The target was a peptidase S74 domain-containing protein from Chromobacterium, possibly a single domain of the full protein. Its site ran along a largely nonpolar helical face and extended onto neighboring strands and loops.

Target sequence: MSDIRLKTNIHRIDNALGKVKQLGGYTYNRLDMDCRQTGLIAQEVLGVLPEAVIETADDDKTLSVAYGNMAGLFVEAIKELSAQIDFLSHRVIELEGRKP

The starting design was a 93-residue minibinder with three helices: DDEEEEEEESAKIIDMMFEIAYALEKAEKLLEKGDLKAAKKLLRSIFKTFNKLIKPVIEAFGIDEEELFDKGEDGENKKRFEKLFKEAKKEKH

Computed backbone of the complex, before any changes:
Amino acid sequence: MSDIRLKTNIHRIDNALGKVKQLGGYTYNRLDMDCRQTGLIAQEVLGVLPEAVIETADDDKTLSVAYGNMAGLFVEAIKELSAQIDFLSHRVIELEGRKP
Amino acid sequence: DDEEEEEEESAKIIDMMFEIAYALEKAEKLLEKGDLKAAKKLLRSIFKTFNKLIKPVIEAFGIDEEELFDKGEDGENKKRFEKLFKEAKKEKH
Repeated sequence: MSDIRLKTNIHRIDNALGKVKQLGGYTYNRLDMDCRQTGLIAQEVLGVLPEAVIETADDDKTLSVAYGNMAGLFVEAIKELSAQIDFLSHRVIELEGRKP
Repeated sequence: DDEEEEEEESAKIIDMMFEIAYALEKAEKLLEKGDLKAAKKLLRSIFKTFNKLIKPVIEAFGIDEEELFDKGEDGENKKRFEKLFKEAKKEKH
């Protein structure tokens, strides 16, 4: 549900790249499967983006990631990376212009 | 379903972001040493990986390209980046 009229207390995700750097992308074996899987660890996501974590209502209170809720973090992190690339690229051009 | 694709692509997205972030640190250090040629080469490689990162975000998460860029101009950013380095090369003799 993306309509702004359905949302209150809207805040842009800050330091998105710093938050992404606290996450790992992993390969692993599930305890109930005989094959390799890939994904995130929900406990790590909880530390930086609790809005993307689901606690199930079972006795174990298992955590999972609502992966669709990761989209905003990735959007803001991409914007931060783009800005850094632009900054360093302009520094290269500036420094080349100062060559004696 | 859609959640499974998002899960698989999230790990790849994070890995590419780490690769880019680490390479940007190296590029900054090369600039501090005054090695502009190596820094430019690394930045060109960084931009290629950055462009590869965009596709899975758009496709796996249903994000409009316009949300990532003001004009939705992934190809235009690539052209601008290549133009900057091409012009700098022309002054090299």

A script chose the mutations, and each round was compared with the template, the best design up to that point. All structures and outcomes came from computer prediction, and none was measured in a laboratory.

## Round 1: positions 39, 43 and 68

Given A to W at position 39, L to T at 43 and L to D at 68, predicted binding dropped sharply. The variant could not be placed reliably on the target. Binder L43 had rested against target L88, and binder L68 against target V75, while A39 had no steady partner. Polar replacements at nonpolar contacts, or the bulky tryptophan, could each have been responsible.

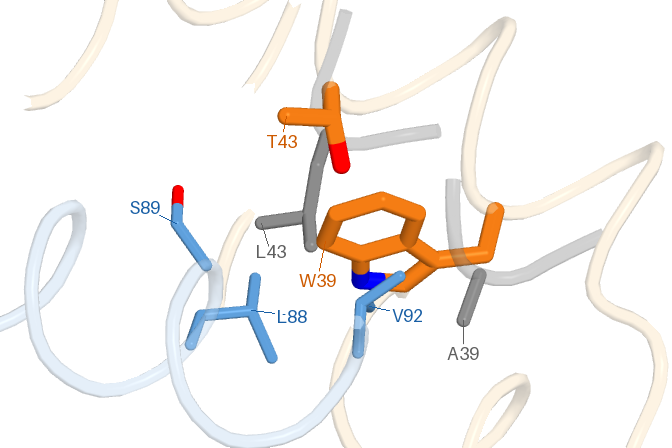
A to W at 39 and L to T at 43 near target L88, S89 and V92, with old side chains gray, new ones orange and target residues blue. These views use one predicted model apiece and draw its polar contacts as dashes; only those that persist from model to model count as bonds in the text.

## Round 2: position 28

For the variant with E to D at position 28, the predicted strength of binding persisted. The shorter acid still touched target L88 and formed a salt bridge with target R91. Exposed charge pairs often gain little over contact with water, which may explain why the template was not displaced.

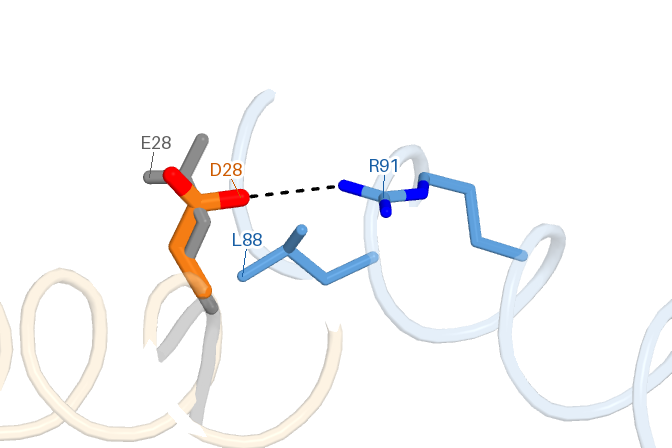
E to D at 28, with target L88 and R91.

## Round 3: position 7

The model estimated that E to Q at position 7 boosted binding. Glutamine, in the binder's first helix, kept the hydrogen bond to target Y28 and the contact with Y67, gave up G39, and bonded to the backbone of T38. Its amide can donate a hydrogen bond, as a charged carboxylate cannot, which probably suited this strand. The variant became the template.

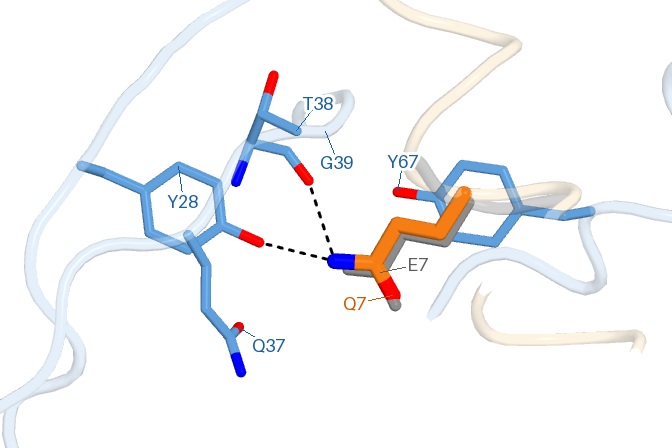
E to Q at 7, with target Y28, T38, G39 and Y67.

## Round 4: positions 15, 28 and 80

Predicted binding stayed level given D to E at position 15, E to D at 28 and R to K at 80. Binder D28 again paired with target R91, but K80 lost arginine's salt bridge to target D86, and E15 lost a faint contact with target G25. These changes may have canceled out or simply mattered little. None was kept.

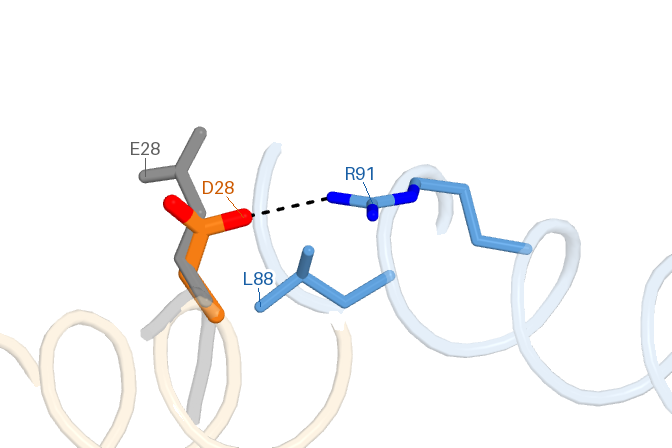
E to D at 28, beside target L88 and R91.

## Round 5: positions 7, 53 and 68

With Q to V at position 7 and L to Y at both 53 and 68, the computed strength of binding shrank greatly. Valine touched target Y67 but could not hydrogen-bond to Y28 or T38. Both leucines had lain against target I78, and binder L68 also against V75, whereas Y53 had no steady partner and Y68 only grazed I78. Polar and nonpolar recognition suffered together, so no single mutation could be blamed.

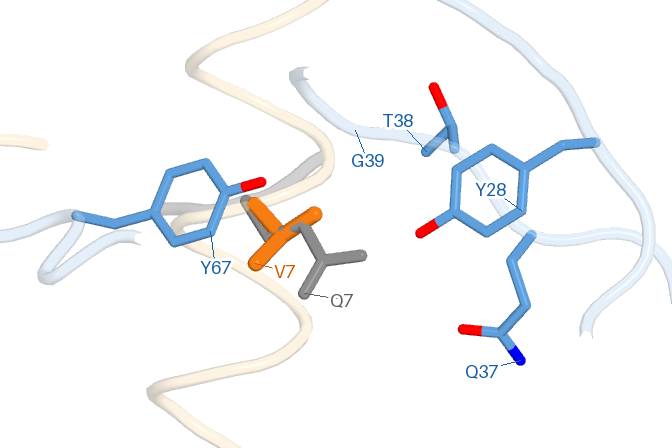
Q to V at 7, with target Y28, T38 and Y67.

## Round 6: positions 18, 85 and 87

By the model's estimate, F to Y at position 18, F to I at 85 and E to D at 87 did not appreciably change binding. Tyrosine lay against target K21 as phenylalanine had, its hydroxyl adding no bond. The other two positions, in the binder's third helix, had no steady target contact before or after. The template stayed.

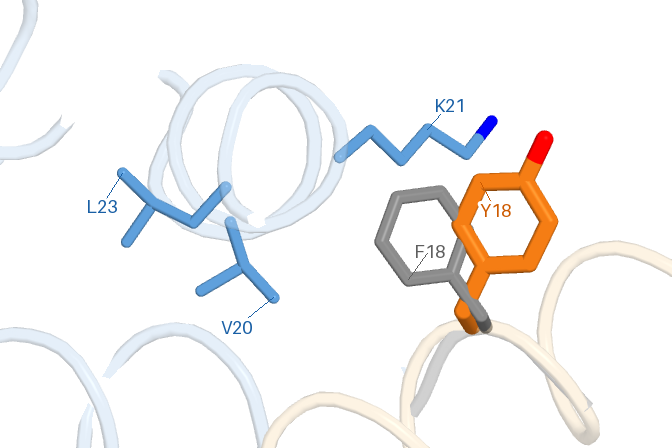
F to Y at 18, with target V20, K21 and L23.

## Round 7: positions 6, 14 and 56

Predicted binding rose given E to L at position 6, I to V at 14 and P to V at 56. Binder L6 stayed against target Y67 but lost the hydrogen bond to the G68 backbone. The smaller V14 kept target V20, L23, G24 and F74 and added L40, while binder Q7 gained a hydrogen bond to target Q37 and contact with G39.

Position 56 made no steady target contact, though removing a proline may have steadied the second helix. A closer fit of the first helix was also plausible, and the credit could not be divided. All three mutations entered the template.

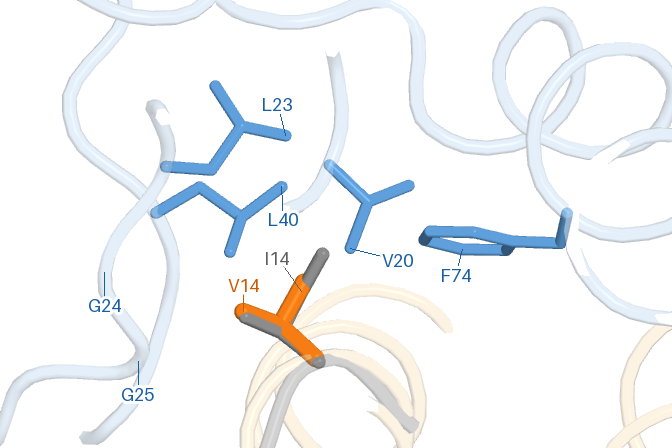
I to V at 14, with target V20, L23, G24, L40 and F74.

## Round 8: positions 3, 7 and 36

For the variant with E to D at position 3, Q to R at 7 and L to E at 36, predicted binding held. Binder D3 lost the hydrogen bond to the backbone of target Y67, and E36 retained target L95 but not E96. R7 gave up the bonds to target Y28 and Q37 but kept the one to the T38 backbone, suggesting that this was the more useful bond. The template was unchanged.

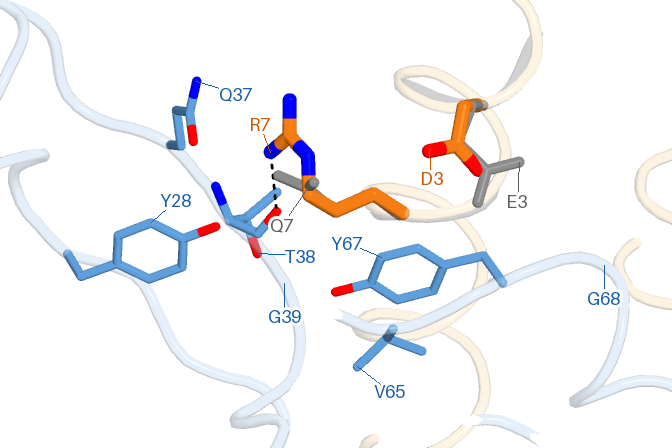
Q to R at 7 and E to D at 3, with target Y28, Q37, T38 and Y67.

## Round 9: positions 10, 17 and 21

The model estimated that S to I at position 10, M to F at 17 and A to Y at 21 diminished binding. Binder I10 kept serine's partners, F17 added target L17 to methionine's, and Y21 hydrogen-bonded to target K21. However, binder V14 lost target V20, and binder L53 lost target I78. The larger side chains may have crowded an already filled surface, and they were discarded.

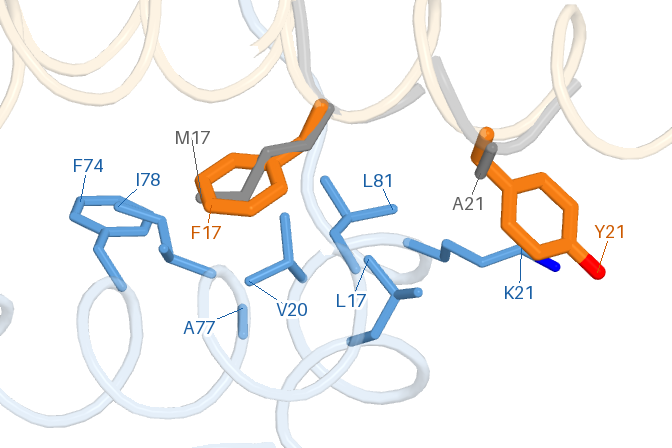
M to F at 17 and A to Y at 21, with target L17, V20, K21, F74 and L81.

## Round 10: positions 53, 61 and 83

Given L to F at position 53, F to Q at 61 and K to R at 83, predicted binding dropped. Binder F53 still met target I78, and position 83 remained out of steady contact. Binder F61 had covered target G68, A71 and F74, all of which glutamine abandoned. Losing a ring over this nonpolar patch was the likeliest cause, though it was not tested alone. The template stayed.

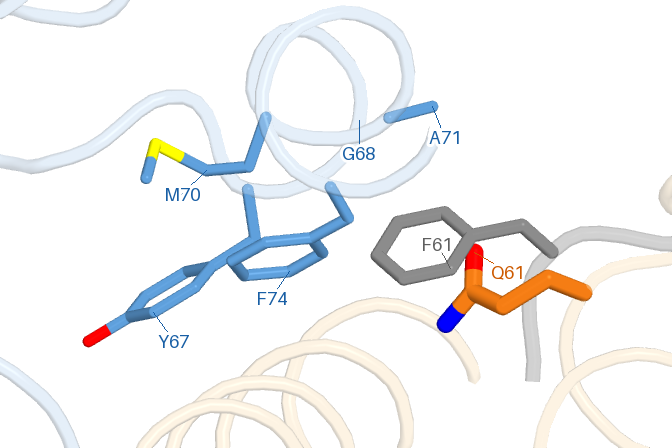
F to Q at 61, with target G68, A71 and F74.

## Round 11: position 84

With L to F at position 84, the computed strength of binding persisted. Leucine had only brushed target S89, while the ring reached V92 and I93. Extra nonpolar contact at this end of the site apparently added little, and the mutation was not kept.

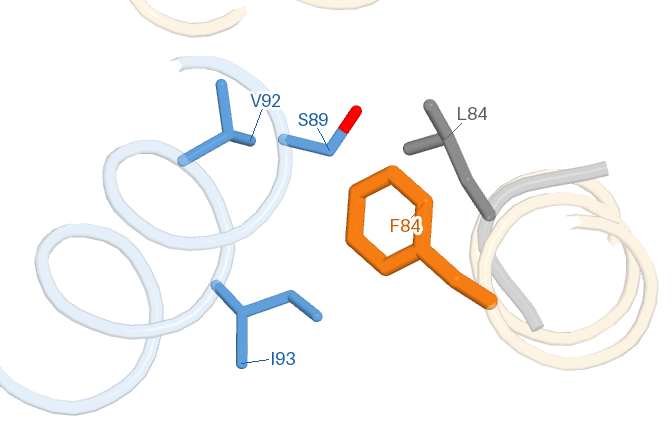
L to F at 84, with target S89, V92 and I93.

## Round 12: position 36

In the model, L to T at position 36 left binding about the same. Threonine exchanged target L95 for V92 and stayed beside E96. As in round 8, this outlying position seemed not to need a large nonpolar side chain. The template kept leucine.

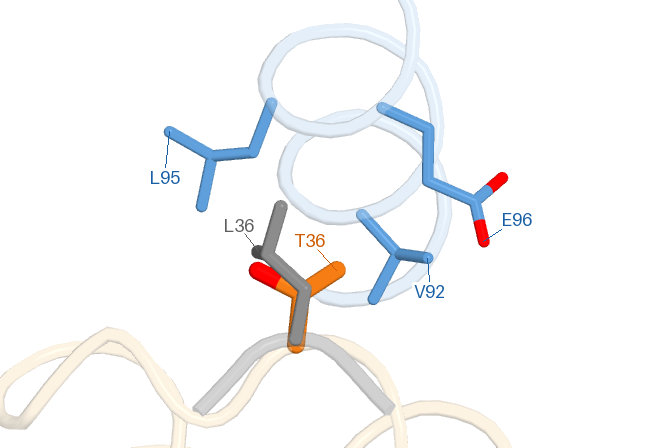
L to T at 36, with target V92, L95 and E96.

## Round 13: position 40

Predicted binding stayed level given K to R at position 40. Arginine preserved the salt bridge to target E96 but lost lysine's contact with V92. Either positive side chain appeared adequate, and lysine remained.

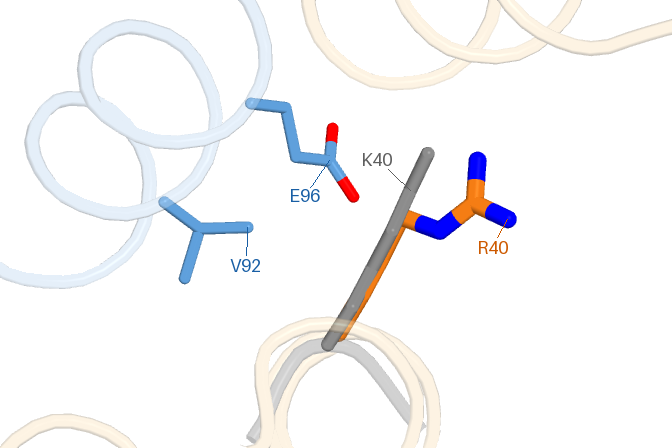
K to R at 40, with target V92 and E96.

## Round 14: positions 7, 40 and 80

For the variant with Q to Y at position 7, K to Y at 40 and R to H at 80, the predicted strength of binding shrank. Binder Y7 touched target Y67 but made none of glutamine's hydrogen bonds. Y40 and H80 forfeited the salt bridges to target E96 and D86, respectively. Some or all of these polar losses probably mattered, and the variant was set aside.

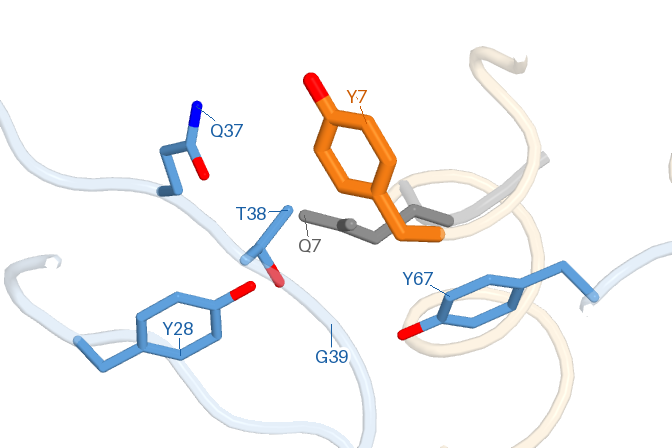
Q to Y at 7, with target Y28, Q37, T38 and Y67.

## Round 15: position 31

The model estimated that L to V at position 31 made no real difference to binding. Valine kept target L88 and R91 but fell short of V92, a contact that seemed dispensable. The template retained leucine.

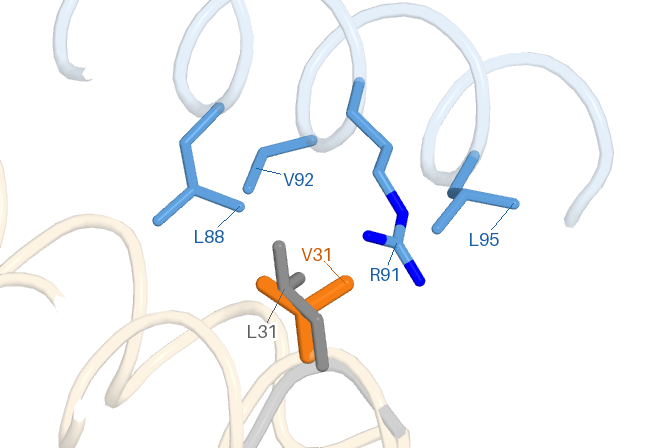
L to V at 31, with target L88, R91 and V92.

## Round 16: position 43

Given L to Y at position 43, predicted binding held steady. Tyrosine extended leucine's contact with target L88 to I85 and S89, while the distant binder Q7 lost its bond to target Q37. There was evidently room for a ring, but no net benefit, and it was not adopted.

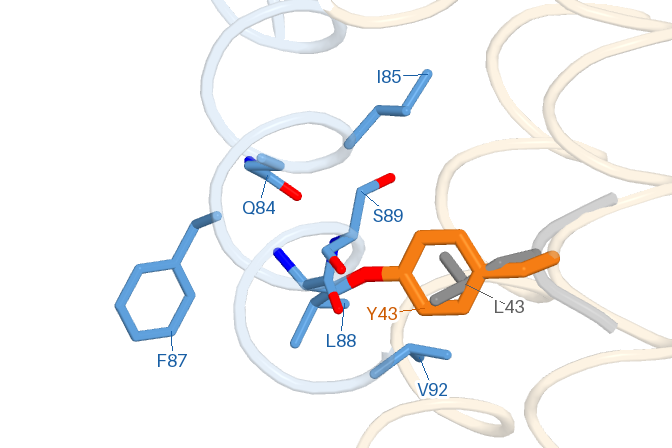
L to Y at 43, with target I85, L88 and S89.

## Round 17: position 77

With N to E at position 77, the computed strength of binding persisted. Glutamate turned a slight touch with target S82 into a hydrogen bond, but brought its negative charge close to target D86. Attraction and repulsion may have offset each other, and the template stayed.

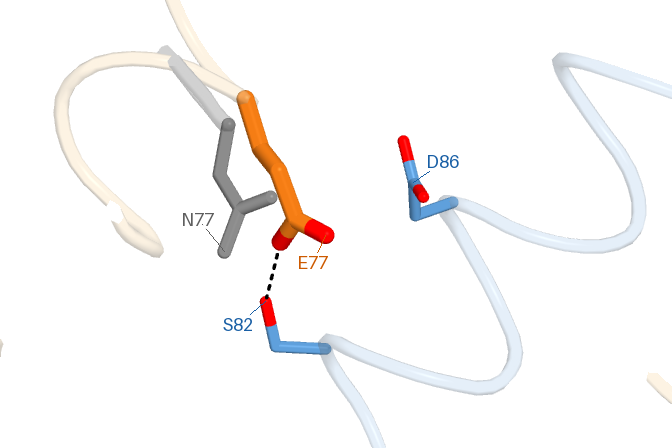
N to E at 77, with target S82 and D86.

## What the target favored

The best design was that of round 7, predicted to bind better than the start through a confidently modelled interface. It carried E to L at position 6, E to Q at 7, I to V at 14 and P to V at 56.

Final sequence: DDEEELQEESAKIVDMMFEIAYALEKAEKLLEKGDLKAAKKLLRSIFKTFNKLIKVVIEAFGIDEEELFDKGEDGENKKRFEKLFKEAKKEKH

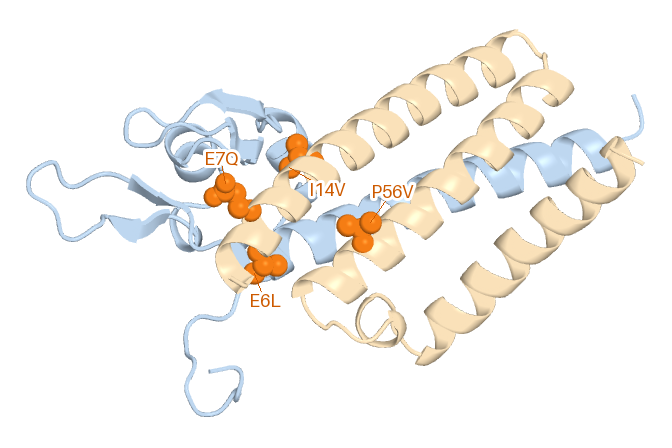
The final complex, with the target pale blue, the binder pale orange and the side chains that differ from the start as orange spheres.

The predictions favored a well-fitted nonpolar core. Binder V14 and M17 met the patch around target V20 and F74, binder F61 covered target A71 and F74, and binder L53 and L68 met target I78 and V75. Binder F50, never varied, spanned target I78 to I85. At position 7, the predictions favored a side chain able to donate a hydrogen bond to the target T38 backbone, with glutamine the best-supported choice.

Toward target L88 to E96, binder positions 28, 31, 36, 43 and 84 tolerated substitutions without predicted gain, and K or R suited position 40 opposite target E96. The mutations to avoid, each seen only in combination, were added bulk at 10, 17 and 21, V or Y at 7, a polar residue at 61, and replacement of the leucines at 53 and 68.